Walking through a minibinder for a cyclophilin-like domain protein

The target is a cyclophilin-like domain-containing protein from unclassified Selenomonas, and the sequence shown may be one domain of it.

Target sequence: MKLNISQQEYTAVLEDNPATRQLMAKFPMTLEMEELNGNEKYYQFAEGFPANDEDIGQIHAGDIMLFASHYVVIFYKDFPSQYRYTRLGHIDNPKGLAEALGSGKAVVSFRK

Starting minibinder, the first template: SLEERKKIMRNLISQVMEDIQKASISFLKEAEELVAQSGYPEEGEEELKKIRHAFFIILKELQLFRNLFSQ

Structure prediction before any mutation:
Amino acid sequence: MKLNISQQEYTAVLEDNPATRQLMAKFPMTLEMEELNGNEKYYQFAEGFPANDEDIGQIHAGDIMLFASHYVVIFYKDFPSQYRYTRLGHIDNPKGLAEALGSGKAVVSFRK
Amino acid sequence: SLEERKKIMRNLISQVMEDIQKASISFLKEAEELVAQSGYPEEGEEELKKIRHAFFIILKELQLFRNLFSQ
Repeated sequence: MKLNISQQEYTAVLEDNPATRQLMAKFPMTLEMEELNGNEKYYQFAEGFPANDEDIGQIHAGDIMLFASHYVVIFYKDFPSQYRYTRLGHIDNPKGLAEALGSGKAVVSFRK
Repeated sequence: SLEERKKIMRNLISQVMEDIQKASISFLKEAEELVAQSGYPEEGEEELKKIRHAFFIILKELQLFRNLFSQ
């Protein structure tokens, strides 16, 4: 999977699960993602995805997670988390990701 | 039994989270259209951003509370 953010291209590895199969069926797509807490961008889908939530423990920059079946989340900082997510994937080389995403809304394009 | 009451609470929290999700999707769709057509779209969008944030946060807090009754 490829992401384009602020004219930067990233490669992400997706998990092989029901949520990622449903998500990939929507590609190519462009999302206007909202900012939370200076460490994540999120987007709420009207439809729910099949979730299998887990205790993650440690978030790493580049992690891509599903929250509450409807929110796709891209993390751009490392931090411990007490929340449960379904793992969707991760960005292989997240160098410069925080700068590319910026401090506010981020436009993220997803493609196979 | 205590275990049965925990299960009932987990299910109730899950139902509340689902209801909040559905309500937020419907509300934000309508509110976004109205704000875009308003005389003050910048102020309206700033308030909508806070509301989207509040919906996301309340769902996170409900999940943590539900986790207390897991296992």

Both the complexes and the binding outcomes described here are computed predictions from models of target and binder together, not laboratory measurements.

The first step makes two swaps in the binder's second helix, F56E and L59F. Together they are predicted to be severely damaging, so the template stays as it is. In the template, binder Phe56 packs against target Leu36, Tyr42, Phe67 and Tyr71, while binder Leu59 leans on Tyr71. The model places neither new side chain reliably, so only the old contacts can guide us. A likely reason is that Glu56 puts a negative charge where a greasy ring had been, but L59F may contribute too.

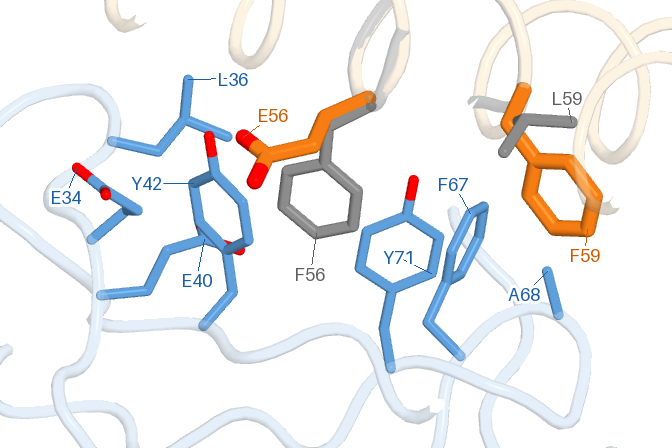
Swaps F56E and L59F near target residues Leu36, Tyr42, Phe67 and Tyr71, with the old side chains gray, the new ones orange and the target's residues blue. Only one of the repeated predictions is pictured each time, with dashes for its possible hydrogen bonds; only those that persist from model to model count as bonds in the text.

The next step is N67A, near the end of helix 2. It is predicted to be tolerated, with no real change, and the template is kept. Binder Asn67 packs against target Arg84, and Ala67 has no lasting contact with the target. The small side chain gives up that touch at little predicted cost, which suggests that the Arg84 contact contributes little here.

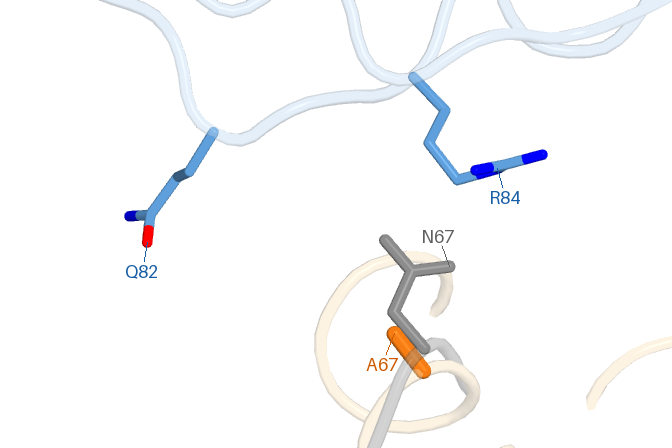
Swap N67A beside target residues Gln82 and Arg84.

Now come E61T and L64I, both in helix 2. The pair is predicted to bind more weakly than the template, which therefore stands. Binder Glu61 has only a glancing contact with target Tyr83, and Thr61 has an equally slight one with Asn37. Binder Leu64 packs on Gln82 and Tyr83, whereas Ile64 packs on Asn37. The whole binder also settles into a different pose. Leucine and isoleucine are equally greasy but differ in shape, which may matter here; the contacts cannot say which swap is responsible.

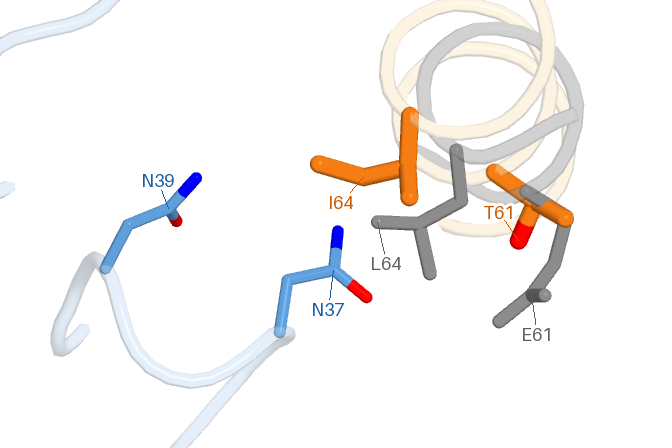
Swaps L64I and E61T near target residues Asn37 and Asn39, with the old binder laid onto the new pose.

In helix 1, the swap is S24Q. It is predicted to be highly damaging, and the template is unchanged. Binder Ser24 hydrogen-bonds to target Gln44. Gln24 loses that bond and only grazes Phe67 and Ala68, in a shifted pose. Glutamine is polar too, so polarity alone is not enough; its larger size is the probable problem.

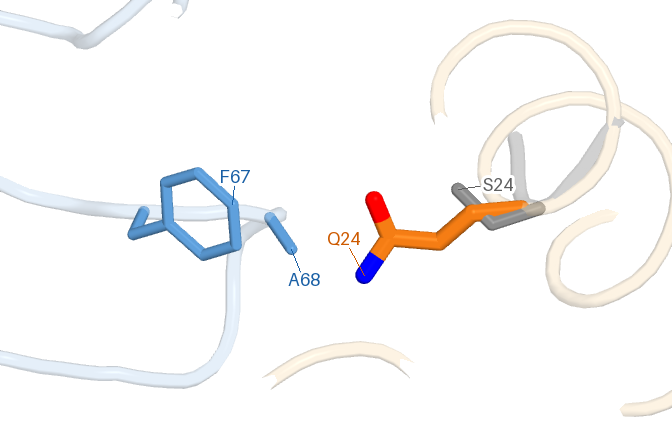
Swap S24Q near target residues Phe67 and Ala68, with the old binder laid onto the new pose.

The following step is Q63N in helix 2. It is predicted to bind much more weakly, so Gln63 stays in the template. The Gln63 side chain packs on target Phe67 and Arg84 and hydrogen-bonds to the backbone of Arg84. Asn63 keeps the hydrogen bond and the Phe67 contact but loses the packing on Arg84. Asparagine has the same amide group on a shorter side chain, so lost reach is a reasonable inference, though the drop looks large for one missing contact.

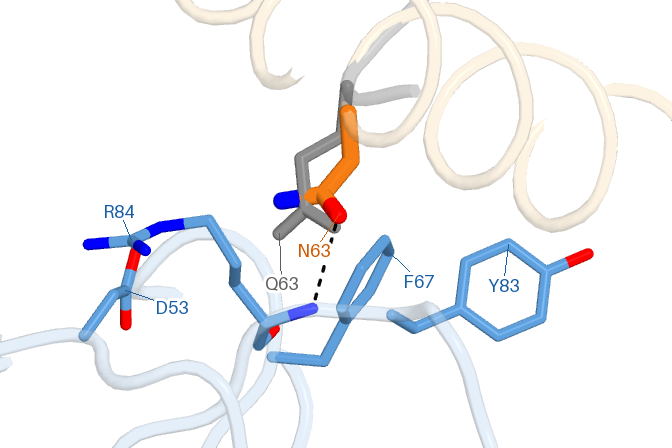
Swap Q63N near target residues Phe67, Tyr83 and Arg84.

Back in helix 1, the swap is Q21N. It is predicted to be advantageous, and Asn21 is carried forward in a new template. Binder Gln21 hydrogen-bonds to target Gln44 and to the backbone of Ala68, and packs on His70 and Tyr71. Asn21 keeps everything except the Tyr71 contact, while binder Glu18 gains a hydrogen bond to His70. The shorter amide may simply fit better, but the contacts do not prove it.

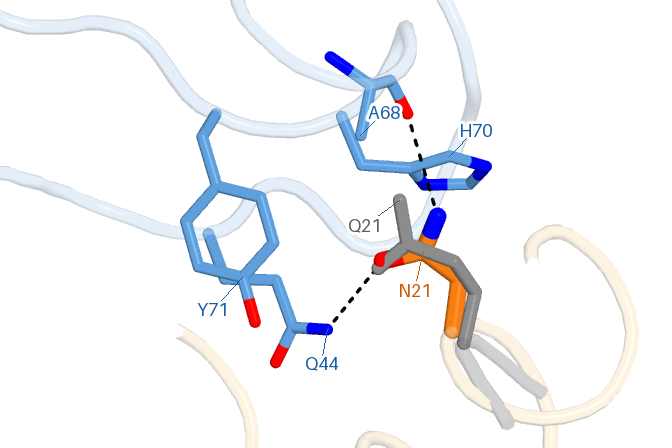
Swap Q21N near target residues Gln44, Ala68, His70 and Tyr71.

On this template, position 56 is tried again, with F56W. The swap is predicted to be severely damaging, and Phe56 remains. Of the four target residues that Phe56 packs against, Trp56 keeps only Leu36, losing Tyr42, Phe67 and Tyr71. Nearby, binder Leu59 picks up Phe67, but Ile57 loses Leu36 and the backbone of His53 loses its hydrogen bond to Tyr42. Tryptophan is aromatic as well, so its bulk is the likelier trouble.

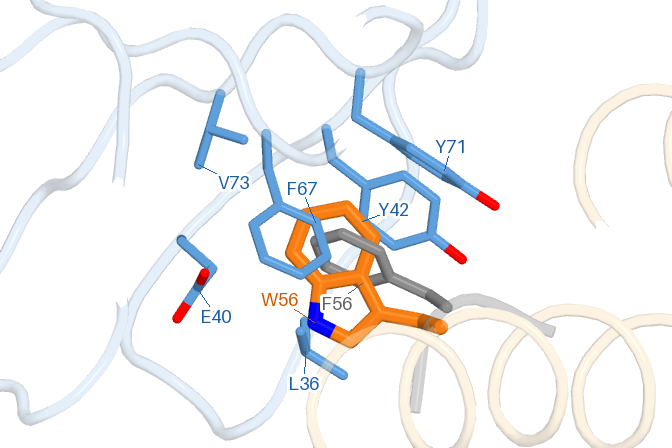
Swap F56W near target residues Leu36, Tyr42, Phe67 and Tyr71.

Two more helix 2 swaps follow together, R52I and L64Q. They are predicted to bind more weakly, and neither is kept. Binder Arg52 forms a salt bridge with target Glu34; Ile52 still packs on Glu34 but has no charge to pair with it, a plausible cause of the loss. Gln64 retains the packing of Leu64 on Gln82 and Tyr83 and adds a side-chain hydrogen bond to the backbone of Gln82. Elsewhere, binder Glu45 loses its salt bridge with Lys105, and the His53 backbone loses Tyr42. The two swaps' effects cannot be separated.

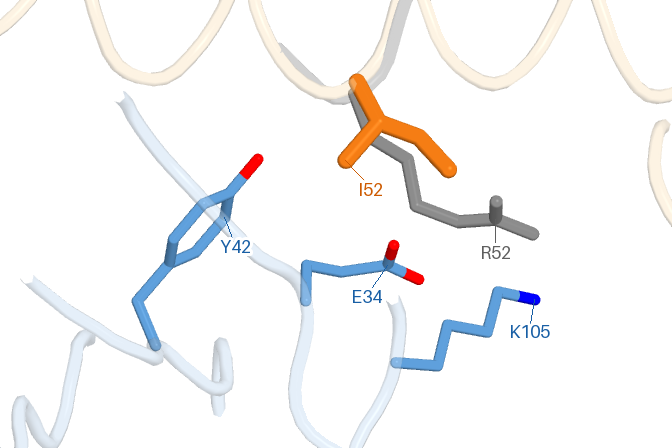
Swap R52I near target residues Glu34, Tyr42 and Lys105.

Q63N returns, this time on the template carrying Asn21. It is again predicted to be damaging, though less drastically than before, and Gln63 stays. As earlier, Asn63 keeps Phe67 and the hydrogen bond to the backbone of Arg84 but no longer packs on Arg84. Leu59 gains Phe67 and Asn67 gains a hydrogen bond to the backbone of Gln82, while the His53 backbone loses Tyr42. The same shortfall in reach fits both tests.

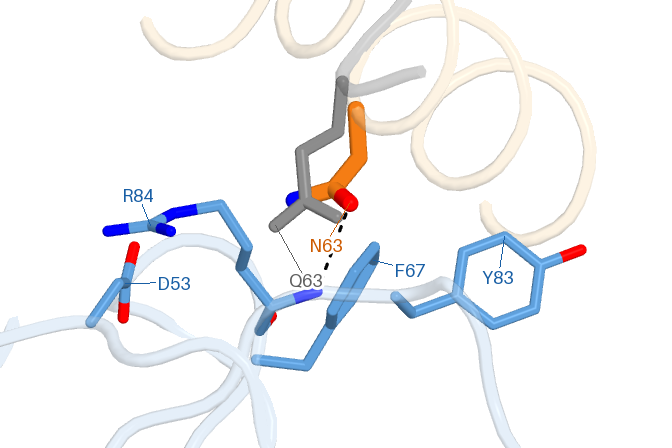
Swap Q63N, on the template with Asn21, near target residues Phe67, Tyr83 and Arg84.

The next step is K60R, also in helix 2. It is predicted to be neutral, and the template keeps Lys60. Arg60 reproduces the lysine's contacts: a salt bridge with target Glu40, packing on Phe67 and Tyr83, and a hydrogen bond to Tyr85. Around it, Leu59 gains Phe67 and Ile57 loses Leu36. Since both side chains are long and positively charged, the even result makes sense.

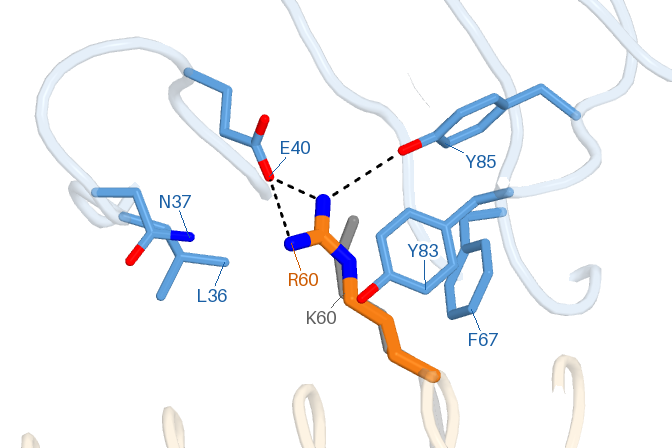
Swap K60R near target residues Glu40, Phe67, Tyr83 and Tyr85.

E18Q in helix 1 and I57W in helix 2 are tried together. The pair is predicted to make no clear difference, so the template is unaltered. Gln18 loses the hydrogen bond that Glu18 makes to target His70, and binder Asn21 loses Gln44. In exchange, Trp57 packs on Asn37 as well as Leu36, and binder Ile25 reaches His70. Gains and losses may cancel, so neither swap can be called harmless by itself.

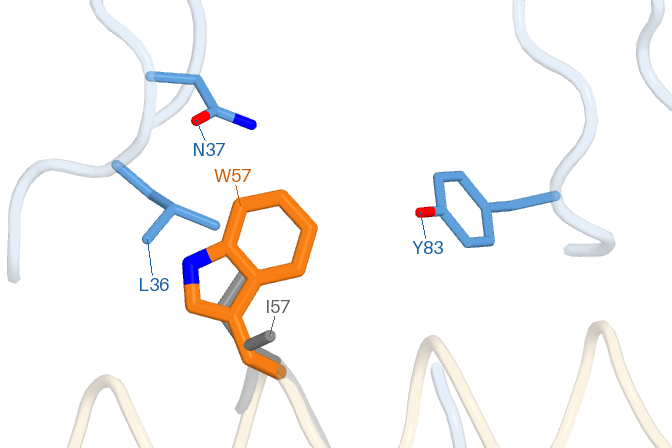
Swap I57W near target residues Leu36, Asn37 and Tyr83.

Another helix 2 pair is Q63K with L64A. It is predicted to be highly damaging, and the template holds. Gln63 contacts target Phe67 and Arg84, and Leu64 packs on Gln82 and Tyr83; the model gives no trustworthy position for either replacement. Lys63 would bring a positive charge towards the positive Arg84, and Ala64 has much less greasy surface than leucine. Either could be at fault.

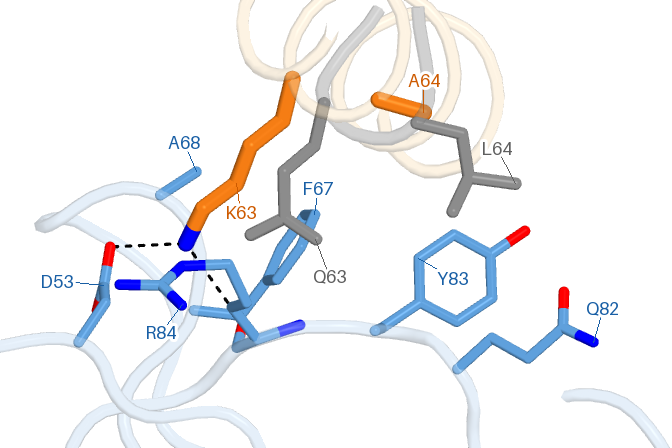
Swaps Q63K and L64A near target residues Phe67, Gln82, Tyr83 and Arg84.

In helix 1, I25K and L28P are made together. They are predicted to weaken binding greatly, and both are dropped. Binder Ile25 packs on target Gln44 and Ala46, while Leu28 makes only slight contact with Gln44. Again the new side chains have no reliable placement. A charge replacing greasy Ile25 may hurt, as may a proline within a helix; the test cannot tell them apart.

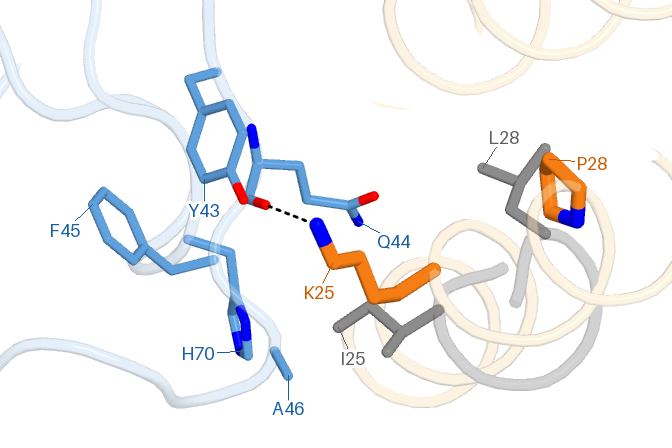
Swaps I25K and L28P near target residues Gln44, Ala46 and His70.

The next step is E45Y, near the start of helix 2. It is predicted to be tolerated, leaving the template with Glu45. Glu45 forms a salt bridge with target Lys105, whereas Tyr45 has no stable contact. The His53 backbone also loses Tyr42, but binder Arg52 no longer sits close to the similarly charged Lys105. That relief may offset the lost salt bridge.

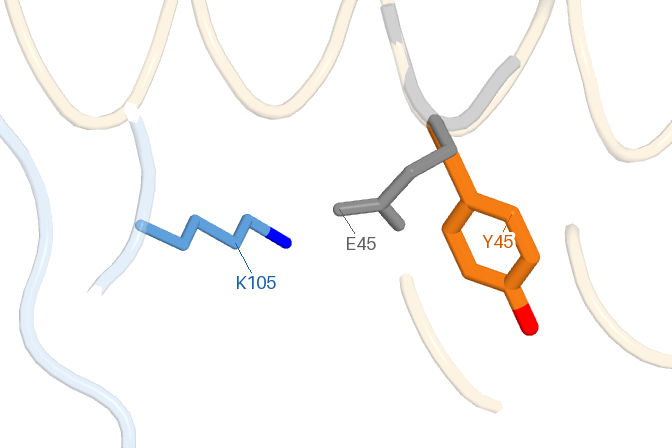
Swap E45Y near target residue Lys105.

K49S and F56Y, both in helix 2, come next as a pair. They are predicted to bind more tightly, and both enter the new template. Binder Lys49 scarcely meets target Glu34, while Ser49 hydrogen-bonds to Glu34 and Lys105. Tyr56 keeps all four packing contacts of Phe56 and adds a hydrogen bond to Glu40. Leu59 also gains Phe67, although Glu45 now lies near the like-charged Glu32. Tyrosine's added polar group on a similar ring offers a sensible explanation, but the pair was never split, so the credit is shared.

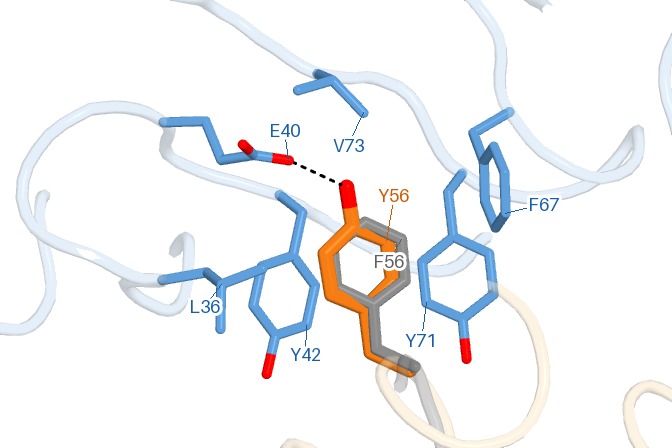
Swap F56Y near target residues Leu36, Glu40, Tyr42, Phe67 and Tyr71.

M17R in helix 1 and L59Q in helix 2 are then tried on that template. The combination is predicted to be severely damaging, and neither is retained. Met17 makes slight contact with target Ala68, and Arg17 does little more, brushing Phe67 and Ala68. Leu59 packs on Phe67 and Tyr71, but Gln59 packs on Ala68 instead. Binder Glu18 also loses His70, and Asn21 loses Gln44. Replacing a greasy side chain with a polar one beside two aromatic rings is a likely cause, though M17R is not cleared.

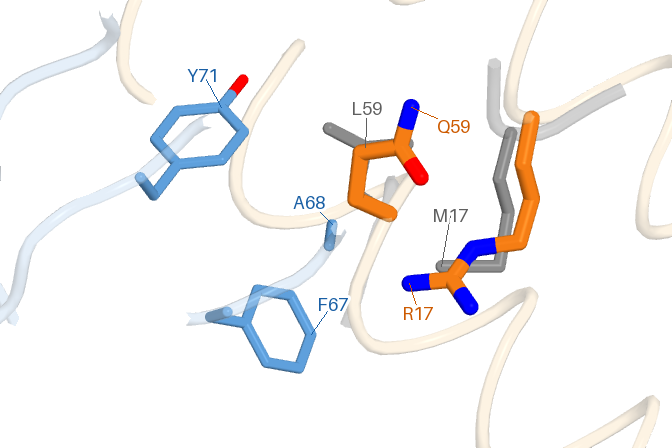
Swaps L59Q and M17R near target residues Phe67, Ala68 and Tyr71.

The overall best is therefore the template with Q21N, K49S and F56Y, which is predicted to bind far more tightly than the starting design.

Best design: SLEERKKIMRNLISQVMEDINKASISFLKEAEELVAQSGYPEEGEEELSKIRHAFYIILKELQLFRNLFSQ

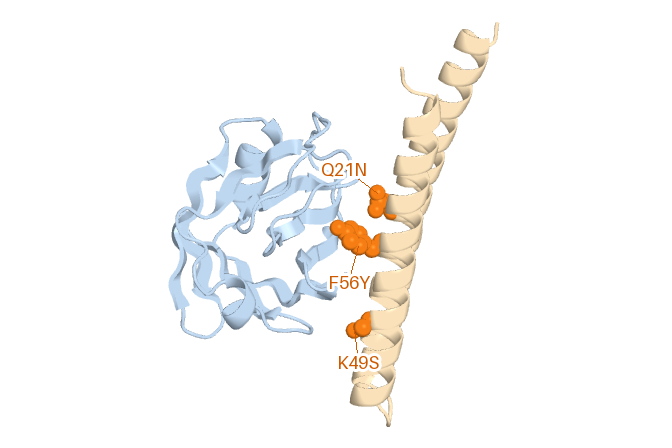
The whole final complex, with the target pale blue, the binder pale orange and the side chains that differ from the start shown as orange spheres.

What does this target seem to want? The predictions favor a greasy, aromatic center on helix 2. Position 56 should hold a ring of moderate size against target Leu36, Tyr42, Phe67 and Tyr71: tyrosine looks best, though it was tested only alongside K49S, and tryptophan looks too big. Leucine is the safe choice at 59 and 64, where every replacement came with another swap and fared worse. Around this center, the predictions favor glutamine at 63, with its full reach to Arg84, and a long positive side chain at 60 to pair with Glu40. Arginine at 52 probably helps by pairing with Glu34, and serine at 49 may help by bonding to Glu34 and Lys105. On helix 1, they favor small polar side chains, asparagine at 21 and serine at 24, to meet Gln44, and probably a greasy one at 25. Positions 45 and 67 look more forgiving. Best avoided are a negative charge at 56, a larger side chain at 24 and a shortened one at 63; a positive charge at 25 or 63 is also suspect, though each was tested only with a second swap.